# Shaping an antibody interface against YtzH-like protein

The site on YtzH-like protein posed a problem of mixed chemistry. Its largely helical surface set leucine, proline and tyrosine side chains among glutamates, asparagines and glutamines, so a binder had to cover nonpolar patches without stranding the polar groups beside them. The binder here was an antibody Fv, with residues numbered sequentially along each chain.

Target sequence: MTLNVSNQLALLSDILDEQHGECCASISECQQIGRLVQSILDQEQITDEQLLTILPEIYNYGRQGEYAQSLPNHVSSNKNNIRHWINAIEQTNLE

Starting design: VH: QVQLVQSGAEVKKPGASVKVSCKASGYTFTDDLIHWVRQAPGQGLEWIGYIFPVVGKTYYNQKFKNRVTMTRDTSTSTAYMELSRLRSEDTAVYYCARTRVETDTSSYAFDIWGQGTTLTVSS VL: DIQMTQSPSSLSASVGDRVTITCKASQSVLSDGNNFLNWYQQKPGKAPKLLIYAASNLQSGVPSRFSGSGSGTDFTLTISPVQAEDFATYYCQQARSFPRTFGAGTKLELK

Modelled complex:
């Protein structure tokens, strides 16, 4: 059963925001990021060019986190990217 | 070594279709974007679209949206571009090119290019 | 669409010269502190080759005589000193928006 795209984007933004805040990064969250991005990209509704640009980046972030030697370091080195991705998602979803 | 190797030259008549292949080696094919770019004789470069191989998601330049289809086969690390309803102005060299999807890079440059596939469309 | 205007369309130079090629975007290509502007070299019968990414970063394996500068809408590729192997066509390309767009090219010829 596939979640609504708007709900999937909101969930993706929430996971990224939680990691940006340094509260609860985990391997399972990184796996969820990867699955969520794949599910979103499989849907034809995604035509916004900024999302089409950043979703592959978010996918790779999740995959790199799954295999990172230090997940806290992975998150901290991506703080600016995470902020950018959250902003892009929110600008699209607020339509 | 990282490389993209394309299929050979094609000669087609107007109204036909062409399918060009682009085989990747030396990197994880599914991690990065594959773009298609063409160059008419004596002209500049024109972007056609891209594919993200992990899911097969595509995005096309509106100019080509109704005539182009991009696909891939992850088991052979090969991307494909098919252009239908060919016209003489589609005569060009067609390139595939990679954009790395790295979290520490913000350029979206085409860092590796295939050698090009020459398409000639003539009656 | 973001239009890319390159100048000059061609120029002649001798080995040892300093050459400057300009590129102007119809809209800013700066986003979140990054300039999405790339430079390519293309020799006849060959695929383009990436020289400079994100306005000013030298691609691995590219000689340091190539440099890029600029921000926002105005960009410059500089070759100093020009070598015999640098006679080619140079393209700027924006990656801020889709469709990706290229300048019309600048042909650098031996004087």
């Amino acid at each position: 059963m596939t979640l609504n795209v708007s709900n999937q984007l909101a969930l993706l933004s929430d996971i990224l925001d939680e990691q940006h805040g340094e509260c609860c990064a985990s391997i399972s969250e990184c796996q969820q990021i990867g699955r969520l991005v794949q599910s979103i990209l499989d849907q034809e509704q995604i035509t916004d060019e900024q999302l089409l640009t950043i979703l592959p980046e978010i996918y790779n972030y999740g995959r790199q986190g799954e295999y990172a030697q230090s997940l806290p370091n992975h998150v901290s080195s991506n703080k600016n990217n995470i902020r950018h991705w959250i902003n892009a998602i929110e600008q699209t979803n607020l339509e | 070594q990282v490389q993209l190797v394309q299929s050979g030259a094609e000669v087609k008549k107007p109204g036909a279709s062409v399918k060009v292949s682009c085989k990747a080696s030396g990197y994880t094919f599914t991690d990065d974007l594959i773009h298609w770019v063409r160059q008419a004789p004596g002209q500049g470069l024109e972007w056609i679209g891209y594919i993200f191989p992990v899911v097969g998601k595509t995005y096309y330049n509106q100019k080509f949206k109704n005539r182009v289809t991009m696909t891939r086969d992850t088991s052979t690390s090969t991307a494909y571009m098919e252009l239908s309803r060919l016209r003489s102005e589609d005569t060009a060299v067609y390139y595939c090119a990679r954009t790395r999807v790295e979290t520490d890079t913000s350029s979206y440059a085409f860092d590796i290019w295939g050698q090009g596939t020459t398409l000639t469309v003539s009656s | 669409d973001i239009q890319m205007t390159q100048s000059p369309s061609s120029l002649s130079a001798s080995v040892g010269d300093r050459v400057t090629i300009t590129c102007k975007a119809s809209q800013s290509v700066l986003s979140d502190g990054n300039n999405f502007l790339n430079w390519y070299q293309q020799k006849p019968g060959k695929a383009p080759k990436l020289l400079i990414y994100a306005a000013s970063n030298l691609q691995s394996g590219v000689p340091s005589r190539f440099s890029g500068s600029g921000s926002g809408t105005d960009f410059t590729l500089t070759i100093s000193p020009v070598q015999a192997e640098d006679f080619a066509t140079y393209y700027c390309q924006q990656a801020r928006s889709f469709p990706r767009t290229f300048g019309a090219g600048t042909k650098l010829e031996l004087k």

Every structure and every effect on binding described here was predicted by computer, and none was measured. Each mutant was built on, and compared with, the best design so far, called the current lead.

## The first light-chain loop and the two third loops

Light-chain S31W replaced a CDR-L1 serine that had no lasting contact with the target. Predicted binding worsened, and the starting design remained the lead. The mutant could not be placed reliably on the target, so no contacts were available to explain the loss.

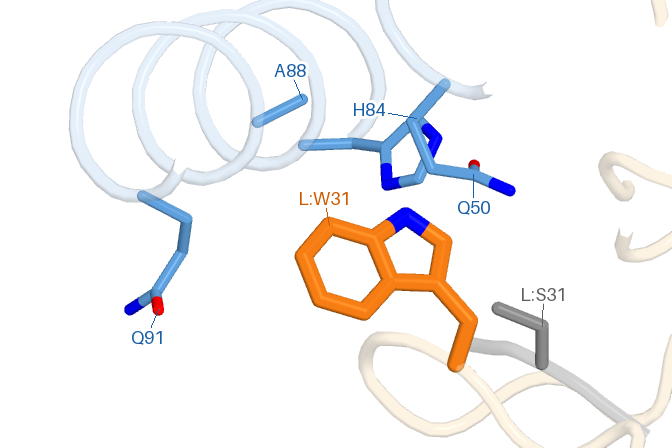
Light-chain S31W is shown with the old side chain in gray, the new one in orange, and target Gln50, His84, Ala88 and Gln91 in blue. Throughout, dashed lines are the polar contacts of just the one model drawn; the text goes by what most predictions agree on, which may be fewer bonds.

Heavy-chain E102N and D104G came together in CDR-H3, where Glu102 had no stable partner and Asp104 only grazed target Asn81. Against the current lead, the mutant's computed binding was judged better, and both substitutions were kept. Asn102 lay against target Glu57 and hydrogen-bonded to its backbone, although heavy-chain Val101 lost its hydrogen bond to target Asn60, and heavy-chain Thr103 lost contacts with target Tyr61 and Asn78. Removing negative charge near Glu57 may have helped, but neither substitution could be credited alone.

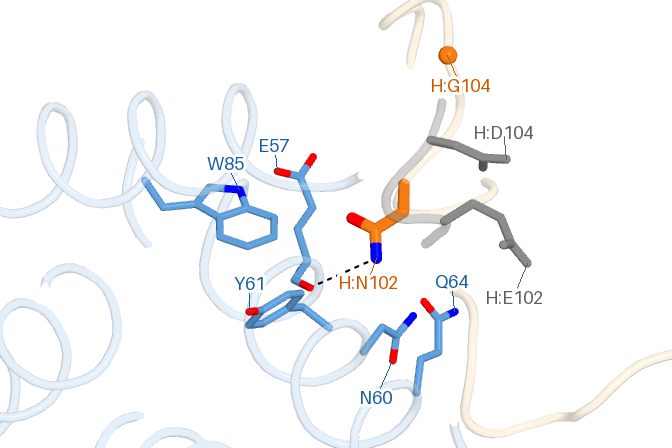
Heavy-chain E102N and D104G are shown with target Glu57, Asn60, Tyr61, Gln64 and Trp85.

Light-chain S97D changed a CDR-L3 serine that brushed target Glu49. When introduced, it was predicted to impair binding severely, and it was dropped. No dependable bound arrangement emerged. Repulsion between the new carboxylate and Glu49 was a plausible cause.

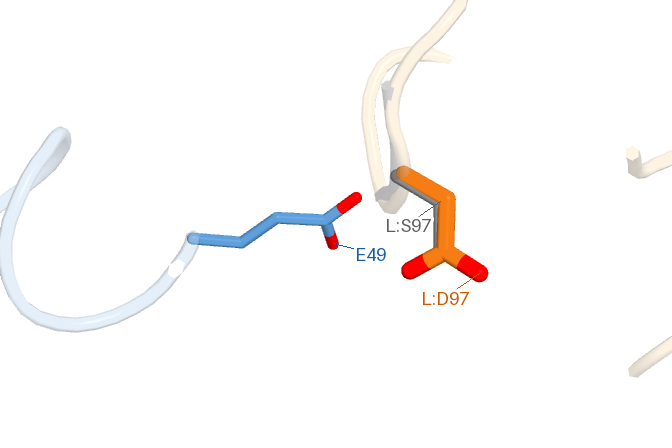
Light-chain S97D is overlaid on the earlier design's pose beside target Glu49.

Light-chain S31W was then made on the lead carrying the CDR-H3 pair, in which Ser31 still lacked a stable contact. This mutant was predicted to bind more tightly than the current lead and replaced it. Trp31 lightly touched target Gln50, and neighboring light-chain Asp32 gained packing against target His84. The same substitution had thus given opposite results, which suggested that its value depended on the CDR-H3 sequence around which the interface formed.

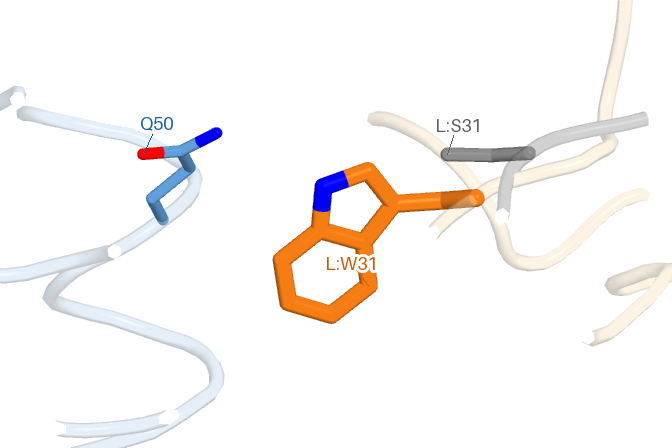
Light-chain S31W is shown with target Gln50.

## Around target Leu52, Pro56 and Glu49

Heavy-chain Y59M was paired with light-chain S97A. The CDR-H2 tyrosine had rested on target Thr47 and Leu52, while the serine just reached target Glu49. With both in place, predicted binding fell steeply, and the pair was discarded. The model gave no trustworthy complex. Losing the aromatic cover over Leu52 might have been responsible, as might losing a serine that helped shape CDR-L3.

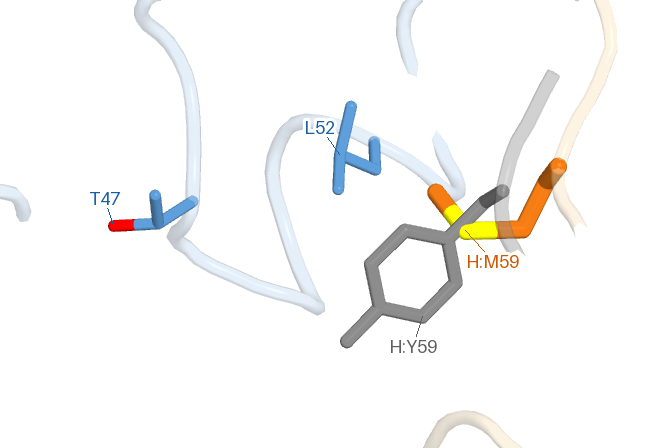
Heavy-chain Y59M is shown with target Thr47 and Leu52.

Heavy-chain F52V shortened a CDR-H2 residue whose ring lay across target Leu41, Pro56 and Tyr59. Modelled binding worsened greatly, so Phe52 stayed. The mutant's position on the target was uncertain. Valine is also hydrophobic, but it was probably too small to span that patch.

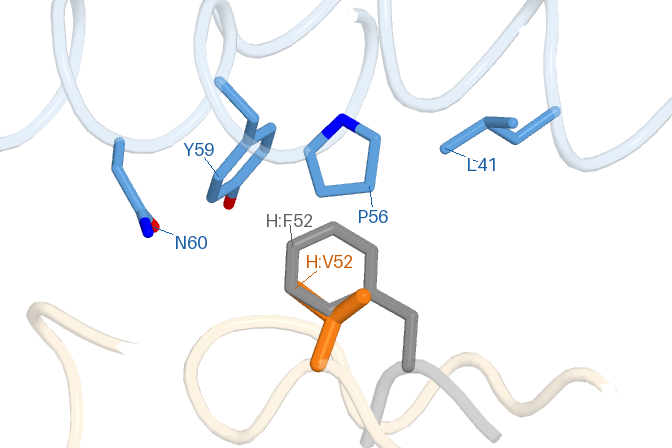
Heavy-chain F52V is shown with target Leu41, Pro56, Tyr59 and Asn60.

Heavy-chain V101K and N102K altered adjacent CDR-H3 residues. Val101 had sat against target Pro56 and Glu57, and Asn102 had touched Glu57 and bonded to its backbone. The mutant's computed binding was judged far worse than the current lead's, and it was set aside without a reliable bound structure. Two long, charged side chains may have been hard to accommodate even near a glutamate, though their separate effects were unknown.

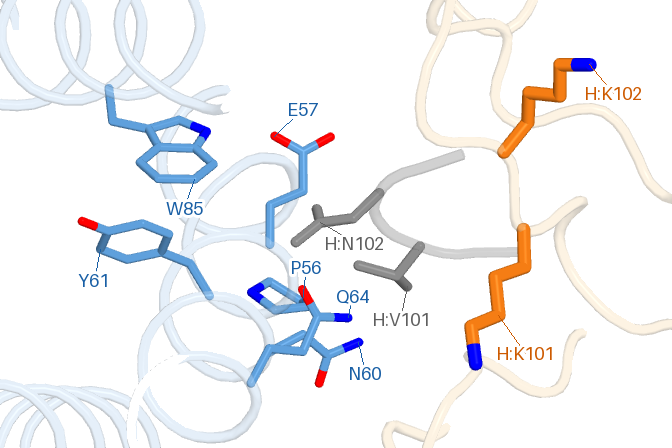
Heavy-chain V101K and N102K are overlaid on the earlier design's pose with target Pro56, Glu57, Asn60, Tyr61, Gln64 and Trp85.

Light-chain F98T removed a CDR-L3 ring that leaned on target Glu49. The substitution was predicted to impair binding sharply and was not kept. No convincing placement was found. A phenyl ring can cover the aliphatic stem of a glutamate, and threonine probably offered too little surface to do the same.

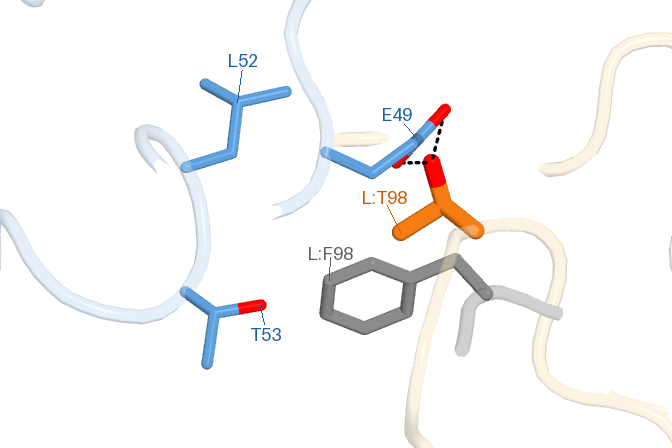
Light-chain F98T is shown with target Glu49, Leu52 and Thr53.

## CDR-H1 beside target Asn60

Heavy-chain D31N neutralized an aspartate whose backbone hydrogen-bonded to target Asn60. The mutant was expected to bind about as tightly as the current lead, which kept Asp31. Asn31 made the same bond, as seemed reasonable for an interaction that used the main chain.

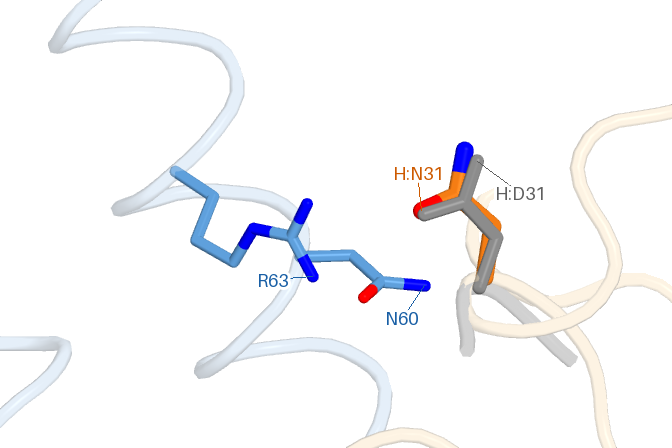
Heavy-chain D31N is shown with target Asn60 and Arg63.

Heavy-chain D32I replaced the next aspartate, which had no persistent target contact. With isoleucine in place, predicted binding rose substantially, and the mutant became the lead. Ile32 only skimmed target Asn60, but heavy-chain Asp31 now nestled against target Tyr59 and Arg63 and formed a salt bridge with the arginine. Asp31 gave up its backbone bond to Asn60, while heavy-chain Lys57 and Val101 lost their packing on target Leu41 and Pro56, respectively. The benefit appeared largely indirect, perhaps because a nonpolar residue settled the loop in a position that presented Asp31 to Arg63.

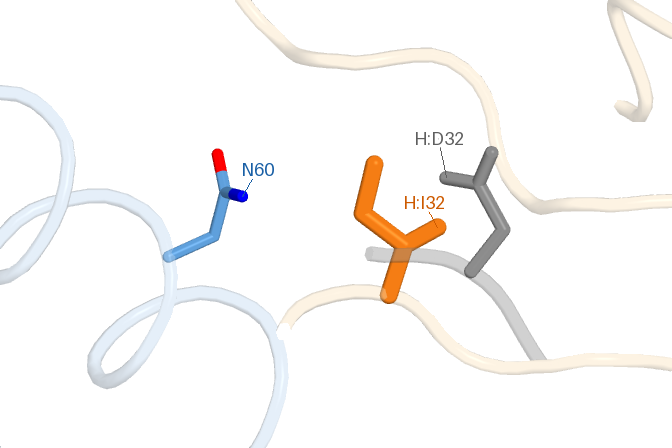
Heavy-chain D32I is shown with target Asn60.

## Heavy-chain contacts from target Leu52 to Glu57

Heavy-chain N102R exchanged an asparagine that hydrogen-bonded to target Glu57. Predicted binding held, and Asn102 was retained. Arg102 found no regular partner, so that bond appeared dispensable in this lead. The tolerance also hinted that V101K had been the more harmful half of the lysine pair, although both the side chain and the background differed.

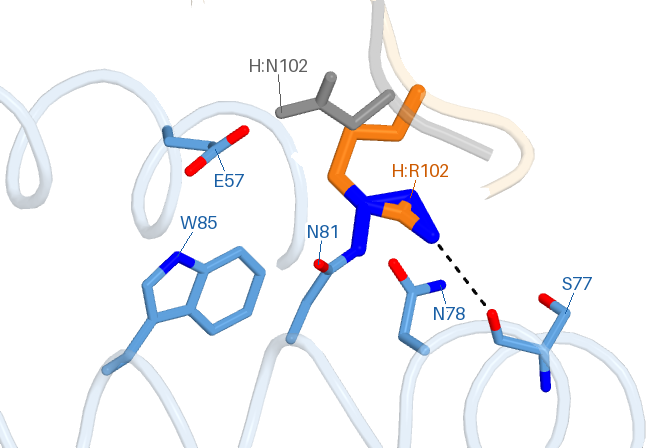
Heavy-chain N102R is shown with target Glu57, Ser77, Asn78, Asn81 and Trp85.

Heavy-chain Y108T trimmed a CDR-H3 tyrosine that covered target Thr53 and Glu57 and hydrogen-bonded to the latter. Its computed binding was judged roughly equivalent, and the lead kept Tyr108. Thr108 scarcely reached either residue. Hydrogen bonds from heavy-chain Tyr50 to target Leu52 and from heavy-chain Ser106 to target Asn81 disappeared, while light-chain Asp32 gained packing on target Asn87. The contacts did not explain why these losses cost so little.

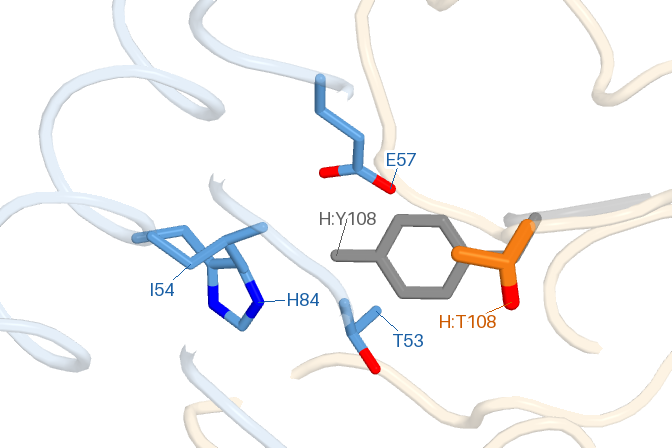
Heavy-chain Y108T is shown with target Thr53, Ile54, Glu57 and His84.

Heavy-chain Y50R replaced the CDR-H2 tyrosine that hydrogen-bonded to the backbone of target Leu52. In this binder it impaired modelled binding and was rejected. Arg50 preserved the bond, and light-chain Asp32 again picked up contact with target Asn87. The penalty may therefore have come from placing a charge beside a nonpolar patch, or from losing the ring's structural support.

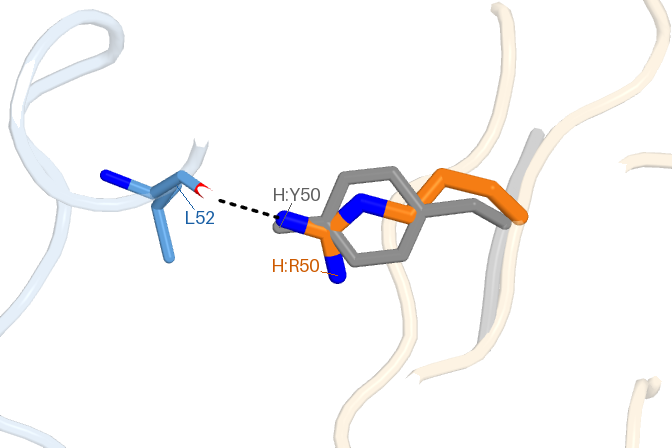
Heavy-chain Y50R is shown with target Leu52.

Heavy-chain S106K lengthened a CDR-H3 serine that hydrogen-bonded to target Glu57 and Asn81, reaching Asn81 through its backbone as well. The mutant was predicted to bind less tightly than the current lead, so Ser106 remained. Lys106 lay along both target residues and formed a salt bridge with Glu57, but the serine's hydrogen bonds were gone. The ion pair apparently did not repay the loss of that compact network.

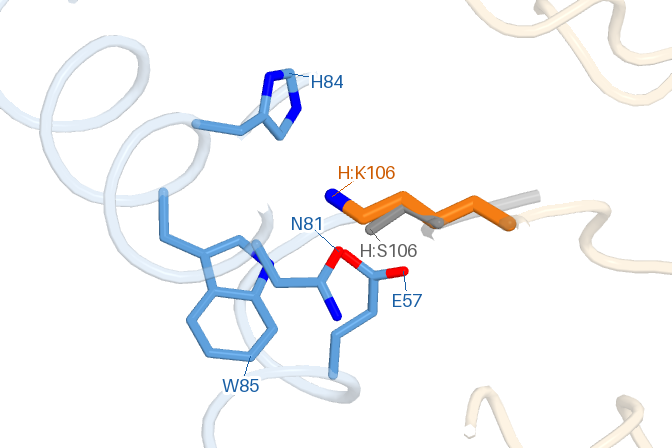
Heavy-chain S106K is shown with target Glu57, Asn81, His84 and Trp85.

Heavy-chain L33T changed a CDR-H1 leucine that rested on target Pro56. With threonine in place, predicted binding rose, and the substitution was carried forward. Thr33 still met Pro56. Elsewhere in the heavy chain, Asp31 recovered its backbone bond to target Asn60, Tyr50 gained packing against target Leu52, and Tyr108 switched its hydrogen bond from target Glu57 to His84. The smaller side chain may have let the surrounding loops seat more closely.

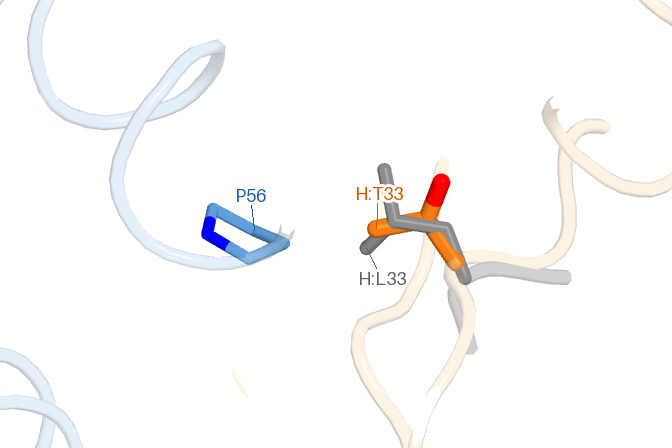
Heavy-chain L33T is shown with target Pro56.

## The whole interface

The best design combined heavy-chain D32I, L33T, E102N and D104G with light-chain S31W. Its predicted binding was far better than that of the starting design, and its interface was modelled with confidence.

Final design: VH: QVQLVQSGAEVKKPGASVKVSCKASGYTFTDITIHWVRQAPGQGLEWIGYIFPVVGKTYYNQKFKNRVTMTRDTSTSTAYMELSRLRSEDTAVYYCARTRVNTGTSSYAFDIWGQGTTLTVSS VL: DIQMTQSPSSLSASVGDRVTITCKASQSVLWDGNNFLNWYQQKPGKAPKLLIYAASNLQSGVPSRFSGSGSGTDFTLTISPVQAEDFATYYCQQARSFPRTFGAGTKLELK

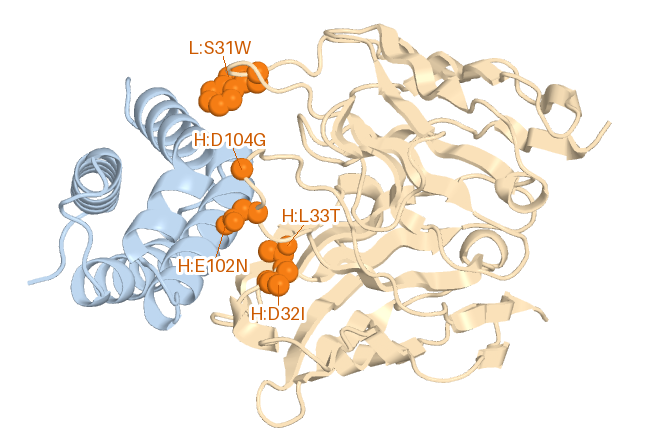
The final complex is shown with the target in pale blue, the binder in pale orange, and the side chains that differ from the start as orange spheres.

Against this target, the predictions favored aromatic rings at heavy-chain 52, over target Leu41, Pro56 and Tyr59, and at light-chain 98, against target Glu49. Heavy-chain Tyr50 and Tyr59 covered target Leu52, although the latter tyrosine was never varied alone. Light-chain Trp31 ultimately lay against target Gln50, His84, Asn87 and Ala88, but was favored only after CDR-H3 had changed. The ring at heavy-chain 108 appeared less essential.

Around those contacts, the predictions preferred isoleucine to aspartate at heavy-chain 32, threonine to leucine at 33, and a small hydrogen-bonding serine at 106, along with the uncharged Asn102 and Gly104 pair. Acidic residues fitted where they had partners, with heavy-chain Asp31 meeting target Arg63 and light-chain Asp32 meeting target Arg83. The changes to avoid, by these predictions, were shrinking either interface phenylalanine that was tested, placing an acid at light-chain 97 beside target Glu49, and adding long positive side chains at heavy-chain 50, at 106, or at 101 and 102 together.